# An antibody Fv against ribonuclease P protein component 4

The target is ribonuclease P protein component 4 from unclassified Candidatus Micrarchaeota.

Target sequence: MNAEEIARERIRKLLQMAREVLGKDEKLSKRYVELAKRIAMRHRIKLGNKLFCKKCGTIFVQGKTLRVRVSNKIPVYVCLACGAARKVGARATFK

Starting Fv, with each chain numbered sequentially: VH: QITLKESGPTLVKPTQTLTLTCTVSGFSTTSYVVHWIRQPPGKALEWLGVIYYSGNTEYNAAFMSRLTITKDNSKNQVVLTMNNMDPVDTATYYCARTSLSSSAFDYWGQGTLVTVSS VL: DIQMTQSPSSLSASVGDRVTITCKASQDVSNVLAWYQQKPGKAPKLLIYDATKRFTGVPDRFSGSGYGTDFTFTISSLQPEDIATYFCQQLNQIPLTFGQGTKLEIK

All structures and binding effects described here are computed, not measured.

## CDR-H2 and CDR-L3

Step 1 combines heavy Tyr52Phe, heavy Tyr53Arg and light Ile94Glu. Predicted affinity increases, and this design becomes the reference, on which further substitutions are made and judged. Light Ile94 only grazes target Arg67, whereas Glu94 packs against Arg67 and Arg69, pairs its backbone with Val68 and forms a salt bridge with Arg69. An acid plausibly suits this basic strand, although the heavy substitutions may contribute. Heavy Phe52 trades contact with target Ala81 for Val78, and heavy Arg53 keeps a hydrogen bond to Ala81. Heavy Glu58 switches its salt bridge from target Arg67 to Arg69.

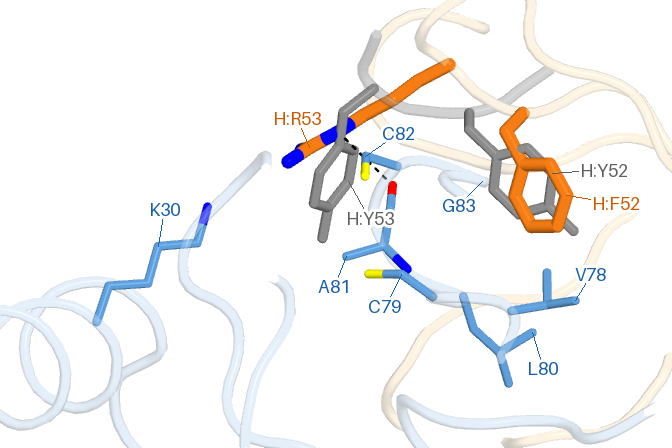
Heavy Tyr52Phe and Tyr53Arg near target Val78 to Gly83, with old side chains gray, new ones orange and target residues blue. In every panel, a dashed line is a polar contact in that particular model; the text counts only contacts that most of the models share.

Step 2 tries heavy Glu58Asp and light Leu91Lys. The predicted effect is strongly negative. The shorter Asp58 retains the salt bridge to target Arg69 but no longer packs against Arg69 or Val78. Light Lys91 loses the backbone hydrogen bond to target Arg67, and its positive charge may repel that arginine.

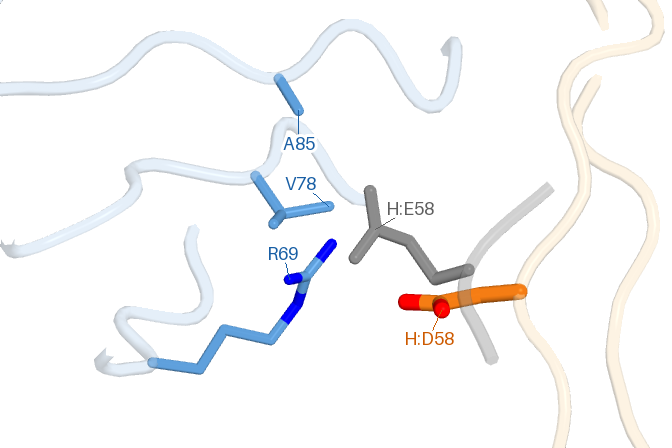
Heavy Glu58Asp with target Arg69, Val78 and Ala85.

In step 3, heavy Glu58Trp and light Glu94Val are together predicted to be highly deleterious. No reliable binding geometry emerges, so new contacts cannot be assigned. Both acids that pair with target Arg69 become hydrophobic, which probably spoils the charge match.

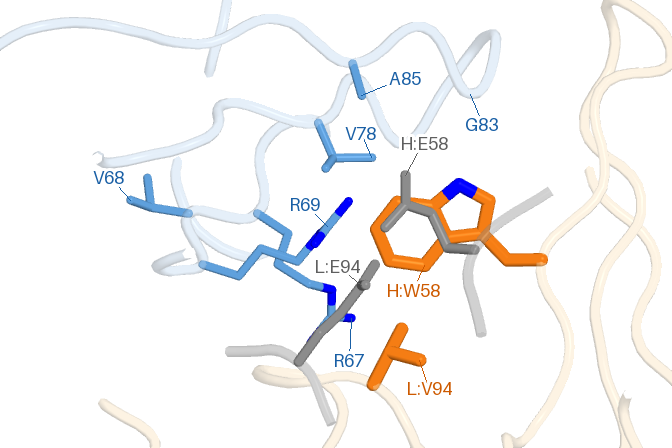
Heavy Glu58Trp and light Glu94Val with target Arg67, Val68, Arg69 and Val78.

Step 4 introduces heavy Val33Met and light Asn92Val. The modelled interaction gets stronger, and both enter the reference. Light Val92 gives up the asparagine's hydrogen bonds to target Gln62, still rests against it, and gains a backbone hydrogen bond with target Val68. Valine favors extended backbones, which may encourage this pairing. Heavy residue 33 only brushes target Leu80 in either form, though its contribution is not tested separately.

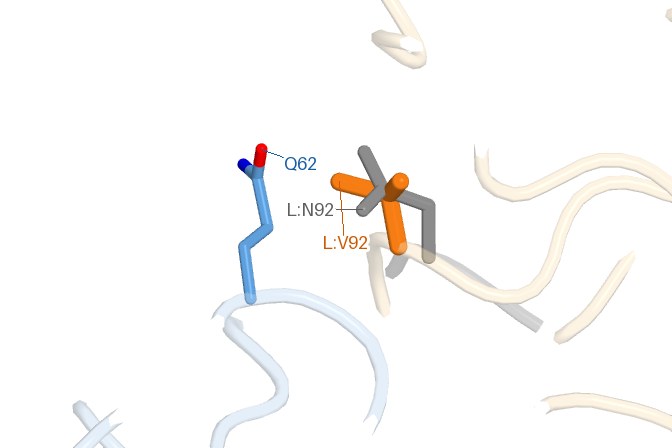
Light Asn92Val beside target Gln62.

Step 5 makes the reversions heavy Phe52Tyr and light Glu94Ile. Predicted affinity decreases sharply. Heavy residue 52 still touches target Val78, Leu80 and Gly83. Light Ile94 preserves the packing and backbone pairing but cannot form the salt bridge to target Arg69. The missing charge is a plausible cause, but the tyrosine hydroxyl could also matter.

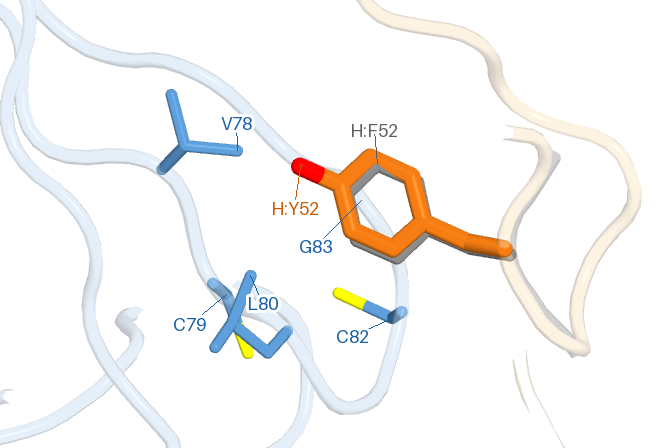
Heavy Phe52Tyr with target Val78, Leu80 and Gly83.

Step 6 pairs heavy Phe52Val with heavy Ser54Thr. The predicted effect is positive, giving a new reference. The small Val52 makes only marginal contact, while heavy Met33 now lies against target Leu80. Heavy Thr54 keeps the serine's packing and hydrogen bond to the backbone of target Cys82. Heavy Arg53 and Asn56 lose hydrogen bonds to the target backbone, and light Glu94 loses its salt bridge, so the contacts do not readily explain the gain. In this design, heavy Arg53 pairs with target Glu26.

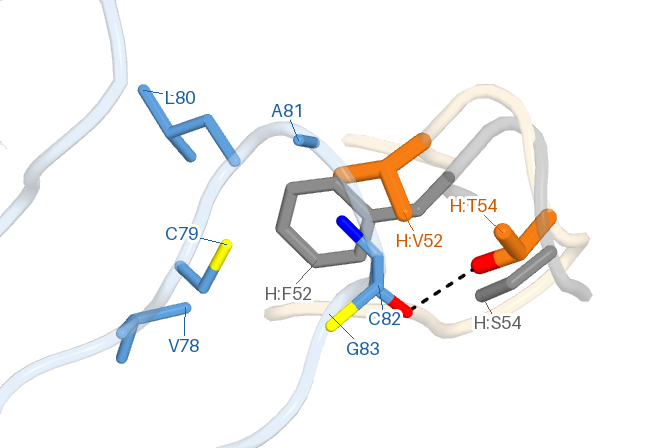
Heavy Phe52Val and Ser54Thr along target Val78 to Gly83.

## The target's Gln62 loop and adjoining strand

With heavy Ser103Asp and light Val32Thr, the step 7 design is expected to be a much weaker binder. Heavy Ser103 hydrogen-bonds to the backbone of target Gly63, and light Val32 leans on target Gln62, but neither replacement holds a stable contact. The binder shifts, and light Asp50 loses its salt bridge to target Lys64. This loop may poorly accommodate the added charge or polarity.

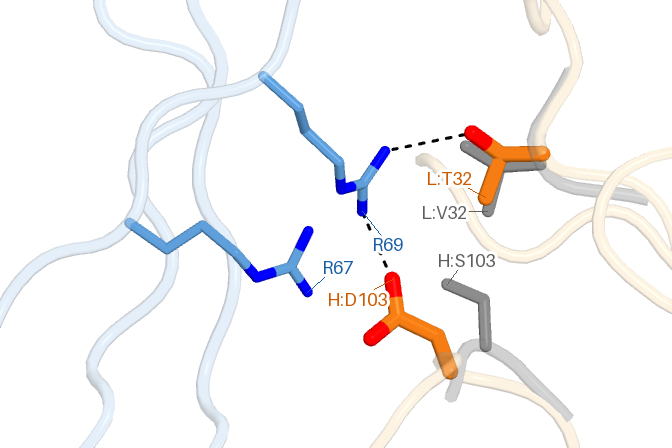
Heavy Ser103Asp and light Val32Thr with target Arg67 and Arg69, the old binder superimposed on the new pose.

Step 8 restores starting residues through heavy Thr54Ser, light Val92Asn and light Glu94Ile. The modelled interaction gets much weaker. Heavy Ser54 contacts target Cys82 as threonine does. Light Asn92 returns to target Gln62 and loses the backbone bond with Val68, while light Ile94 extends its packing to target Arg69 and Val78. Extra packing apparently cannot offset the lost pairing, the lost acid, or both.

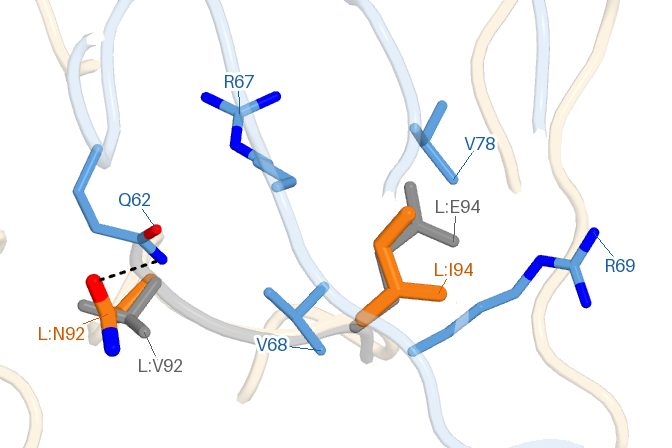
Light Glu94Ile and Val92Asn with target Gln62, Arg67, Val68, Arg69 and Val78.

Step 9 tests heavy Met33Tyr and light Glu94Gln, and the predicted effect is strongly negative. The complex cannot be modelled with confidence. A rigid ring may fit against target Leu80 less well than flexible methionine, and glutamine removes a negative charge beside target Arg67.

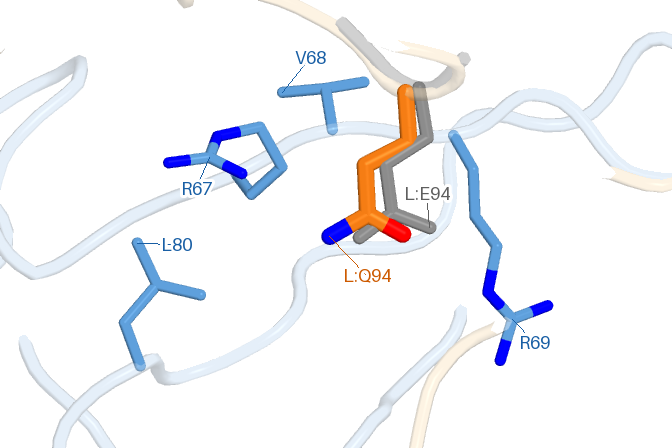
Light Glu94Gln near target Arg67, Val68 and Arg69, with the variant placed on the reference pose.

## Around target Glu26, Arg67 and Ala81

Step 10 brings heavy Arg53Met and light Leu96Lys. Predicted affinity decreases greatly, and the binder's placement becomes uncertain. Methionine cannot reproduce the salt bridge to target Glu26, and lysine puts a positive charge where leucine packs against target Arg67. Either could account for the loss.

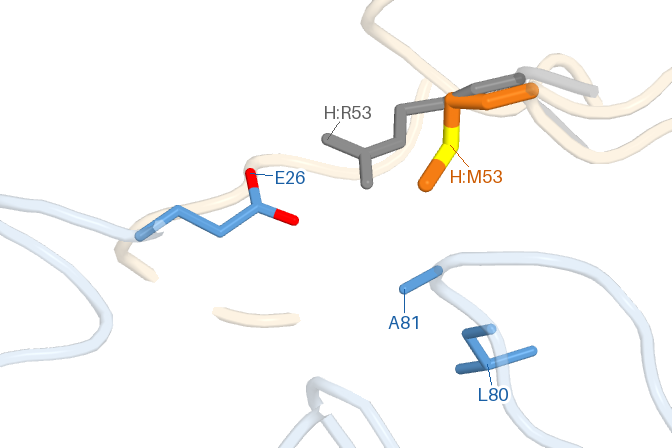
Heavy Arg53Met near target Glu26, Leu80 and Ala81, with the variant placed on the reference pose.

Step 11 combines heavy Leu100Tyr, light Leu91Gln and light Gln93Glu. The set is predicted to be deleterious. Heavy Tyr100 leaves target Leu80, reaches Leu22 and hydrogen-bonds to Glu26. Light Gln91 adds a hydrogen bond to target Arg67, while light residue 93 stays peripheral. The new bonds may not repay the cost of stripping water from polar groups and losing the Leu80 contact.

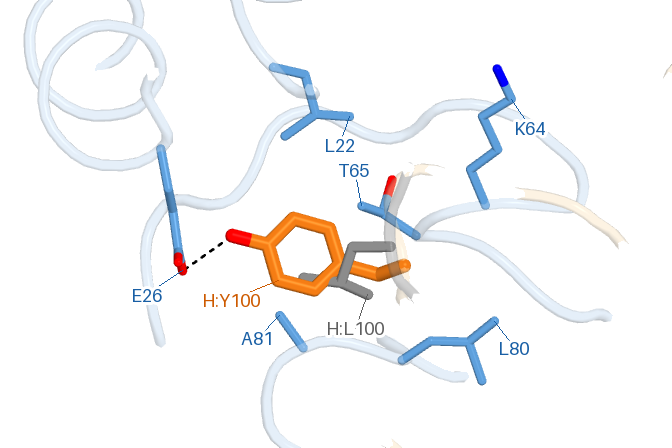
Heavy Leu100Tyr among target Leu22, Glu26, Thr65, Leu80 and Ala81.

## The target's Val78 to Gly83 segment and nearby strand

In step 12, heavy Val52Tyr and light Val92Asn make the modelled interaction much weaker. Heavy Tyr52 covers target Val78, Leu80, Cys82 and Gly83, but heavy Met33 loses Leu80. Light Asn92 again exchanges the backbone bond with target Val68 for bonds to Gln62. Heavy Ser103 and light Val32 also lose packing against the Gln62 loop, suggesting that local gains compromise the fit elsewhere.

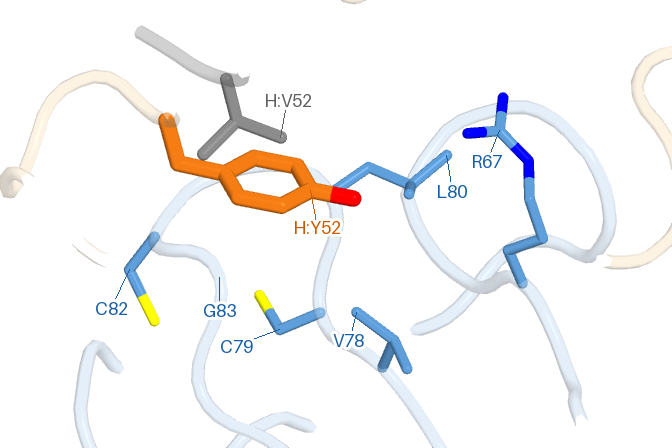
Heavy Val52Tyr with target Val78, Leu80, Cys82 and Gly83.

Step 13 makes heavy Arg53Lys, heavy Thr54Trp and light Gln93Ile. The result is expected to be a far weaker binder. Heavy Lys53 keeps the charge but not the salt bridge to target Glu26, perhaps because it lacks arginine's reach. Heavy Trp54 hydrogen-bonds to the backbone of target Ala81 instead of Cys82, and light Ile93 gains contact with target Val68. Even a conservative substitution need not preserve an interaction.

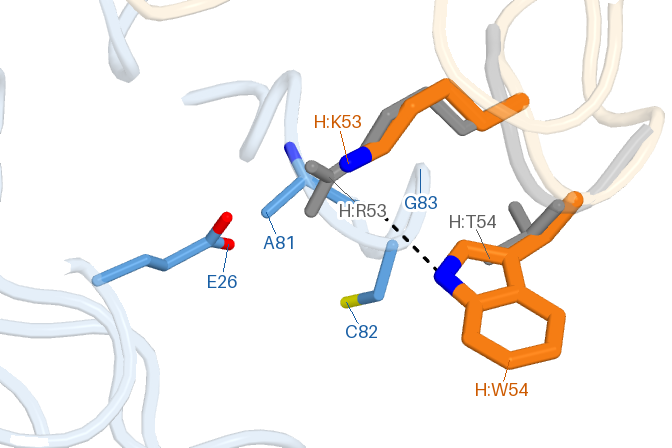
Heavy Thr54Trp and Arg53Lys with target Glu26, Ala81, Cys82 and Gly83.

Step 14 joins heavy Val52Tyr and light Val92Asn with heavy Ser102Ile. Predicted affinity decreases. The tyrosine and asparagine make the same contacts as in step 12, and heavy Leu100 loses target Thr65. Heavy Ser102 skims target Gly63 and Lys64, whereas isoleucine has no lasting contact. The smaller penalty than in step 12 suggests that Ile102 helps in this background, for reasons the contacts do not reveal.

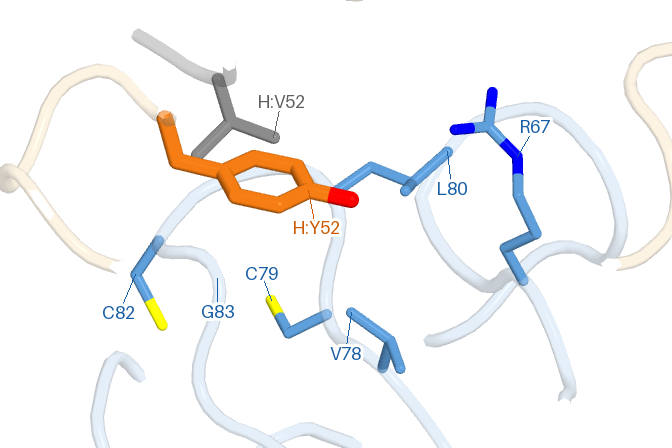
Heavy Val52Tyr near target Arg67 and Val78 to Gly83.

Step 15 tries heavy Val52Trp and heavy Thr54Gln, a pair predicted to be strongly deleterious. No dependable model of the complex results. Both side chains grow and may crowd the target loop around Cys82, where threonine bonds to the backbone.

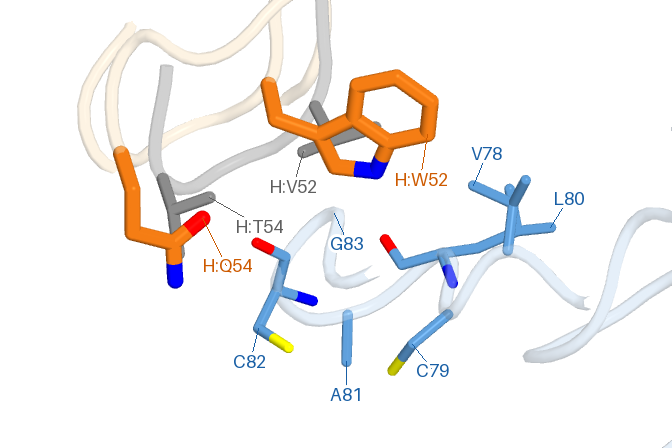
Heavy Val52Trp and Thr54Gln along target Val78 to Gly83.

For step 16, heavy Arg53Tyr with light Val92Asn, the predicted effect is strongly negative. Heavy Tyr53 packs against target Ala81 and bonds to its backbone, in place of the salt bridge to Glu26. Light Asn92 once more engages target Gln62 at the expense of Val68. The interactions lost appear to be worth more than their replacements.

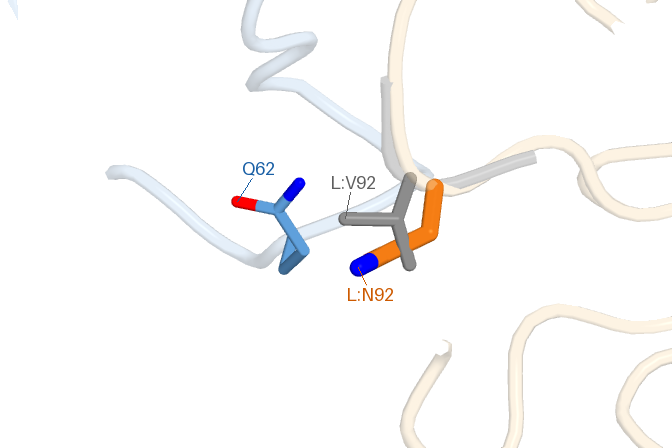
Light Val92Asn beside target Gln62.

Step 17 introduces heavy Arg53His, heavy Glu58Tyr and light Leu91Glu. Predicted affinity decreases steeply, with no trustworthy bound arrangement. The heavy substitutions remove the charged partners of target Glu26 and Arg69. A new acid near target Arg67 apparently does not compensate, although its own effect is unknown.

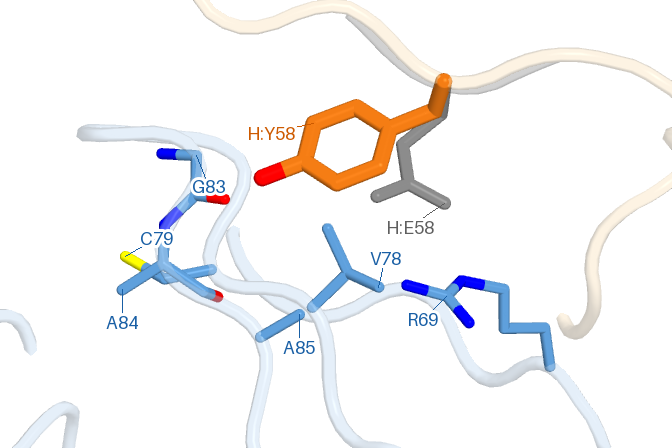
Heavy Glu58Tyr near target Arg69, Val78 and Ala85, with the variant placed on the reference pose.

## The whole interface

The best design is the reference from step 6, which is expected to be a much stronger binder than the starting Fv and has a confidently modelled interface. It carries heavy Val33Met, Tyr52Val, Tyr53Arg and Ser54Thr, with light Asn92Val and Ile94Glu.

Final Fv: VH: QITLKESGPTLVKPTQTLTLTCTVSGFSTTSYMVHWIRQPPGKALEWLGVIVRTGNTEYNAAFMSRLTITKDNSKNQVVLTMNNMDPVDTATYYCARTSLSSSAFDYWGQGTLVTVSS VL: DIQMTQSPSSLSASVGDRVTITCKASQDVSNVLAWYQQKPGKAPKLLIYDATKRFTGVPDRFSGSGYGTDFTFTISSLQPEDIATYFCQQLVQEPLTFGQGTKLEIK

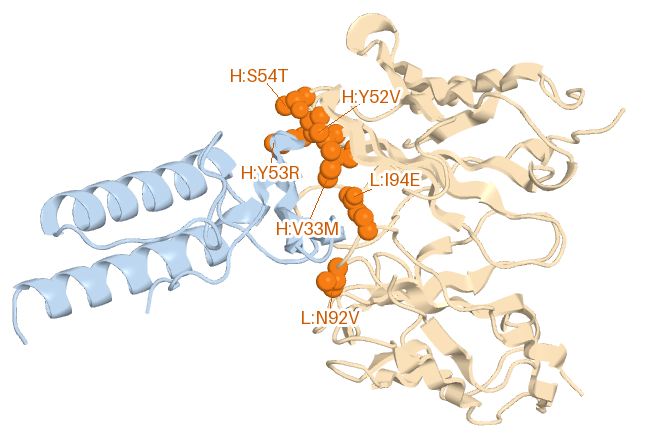
The final complex, with the target pale blue, the binder pale orange and side chains that differ from the start as orange spheres.

Because substitutions come in groups, preferences at single positions remain inferences. Along the target's Arg67 to Arg69 strand, the predictions favor glutamate at heavy 58 and light 94, valine at light 92 for backbone pairing, and leucine at light 91 and 96. Around target Leu80 to Gly83, they favor aliphatic heavy Met33 and Leu100, compact heavy Val52 and a small hydroxyl side chain at heavy 54. Heavy Arg53 supplies the partner for target Glu26, while heavy Ser103, light Val32 and light Asp50 hold the target's Gln62 to Lys64 loop.

The predictions disfavor combinations that remove the acids facing the strand, put lysine beside target Arg67, restore light Asn92, replace heavy Arg53 or add bulky rings to CDR-H2. Overall, they favor matched charges and backbone pairing over simply adding contacts.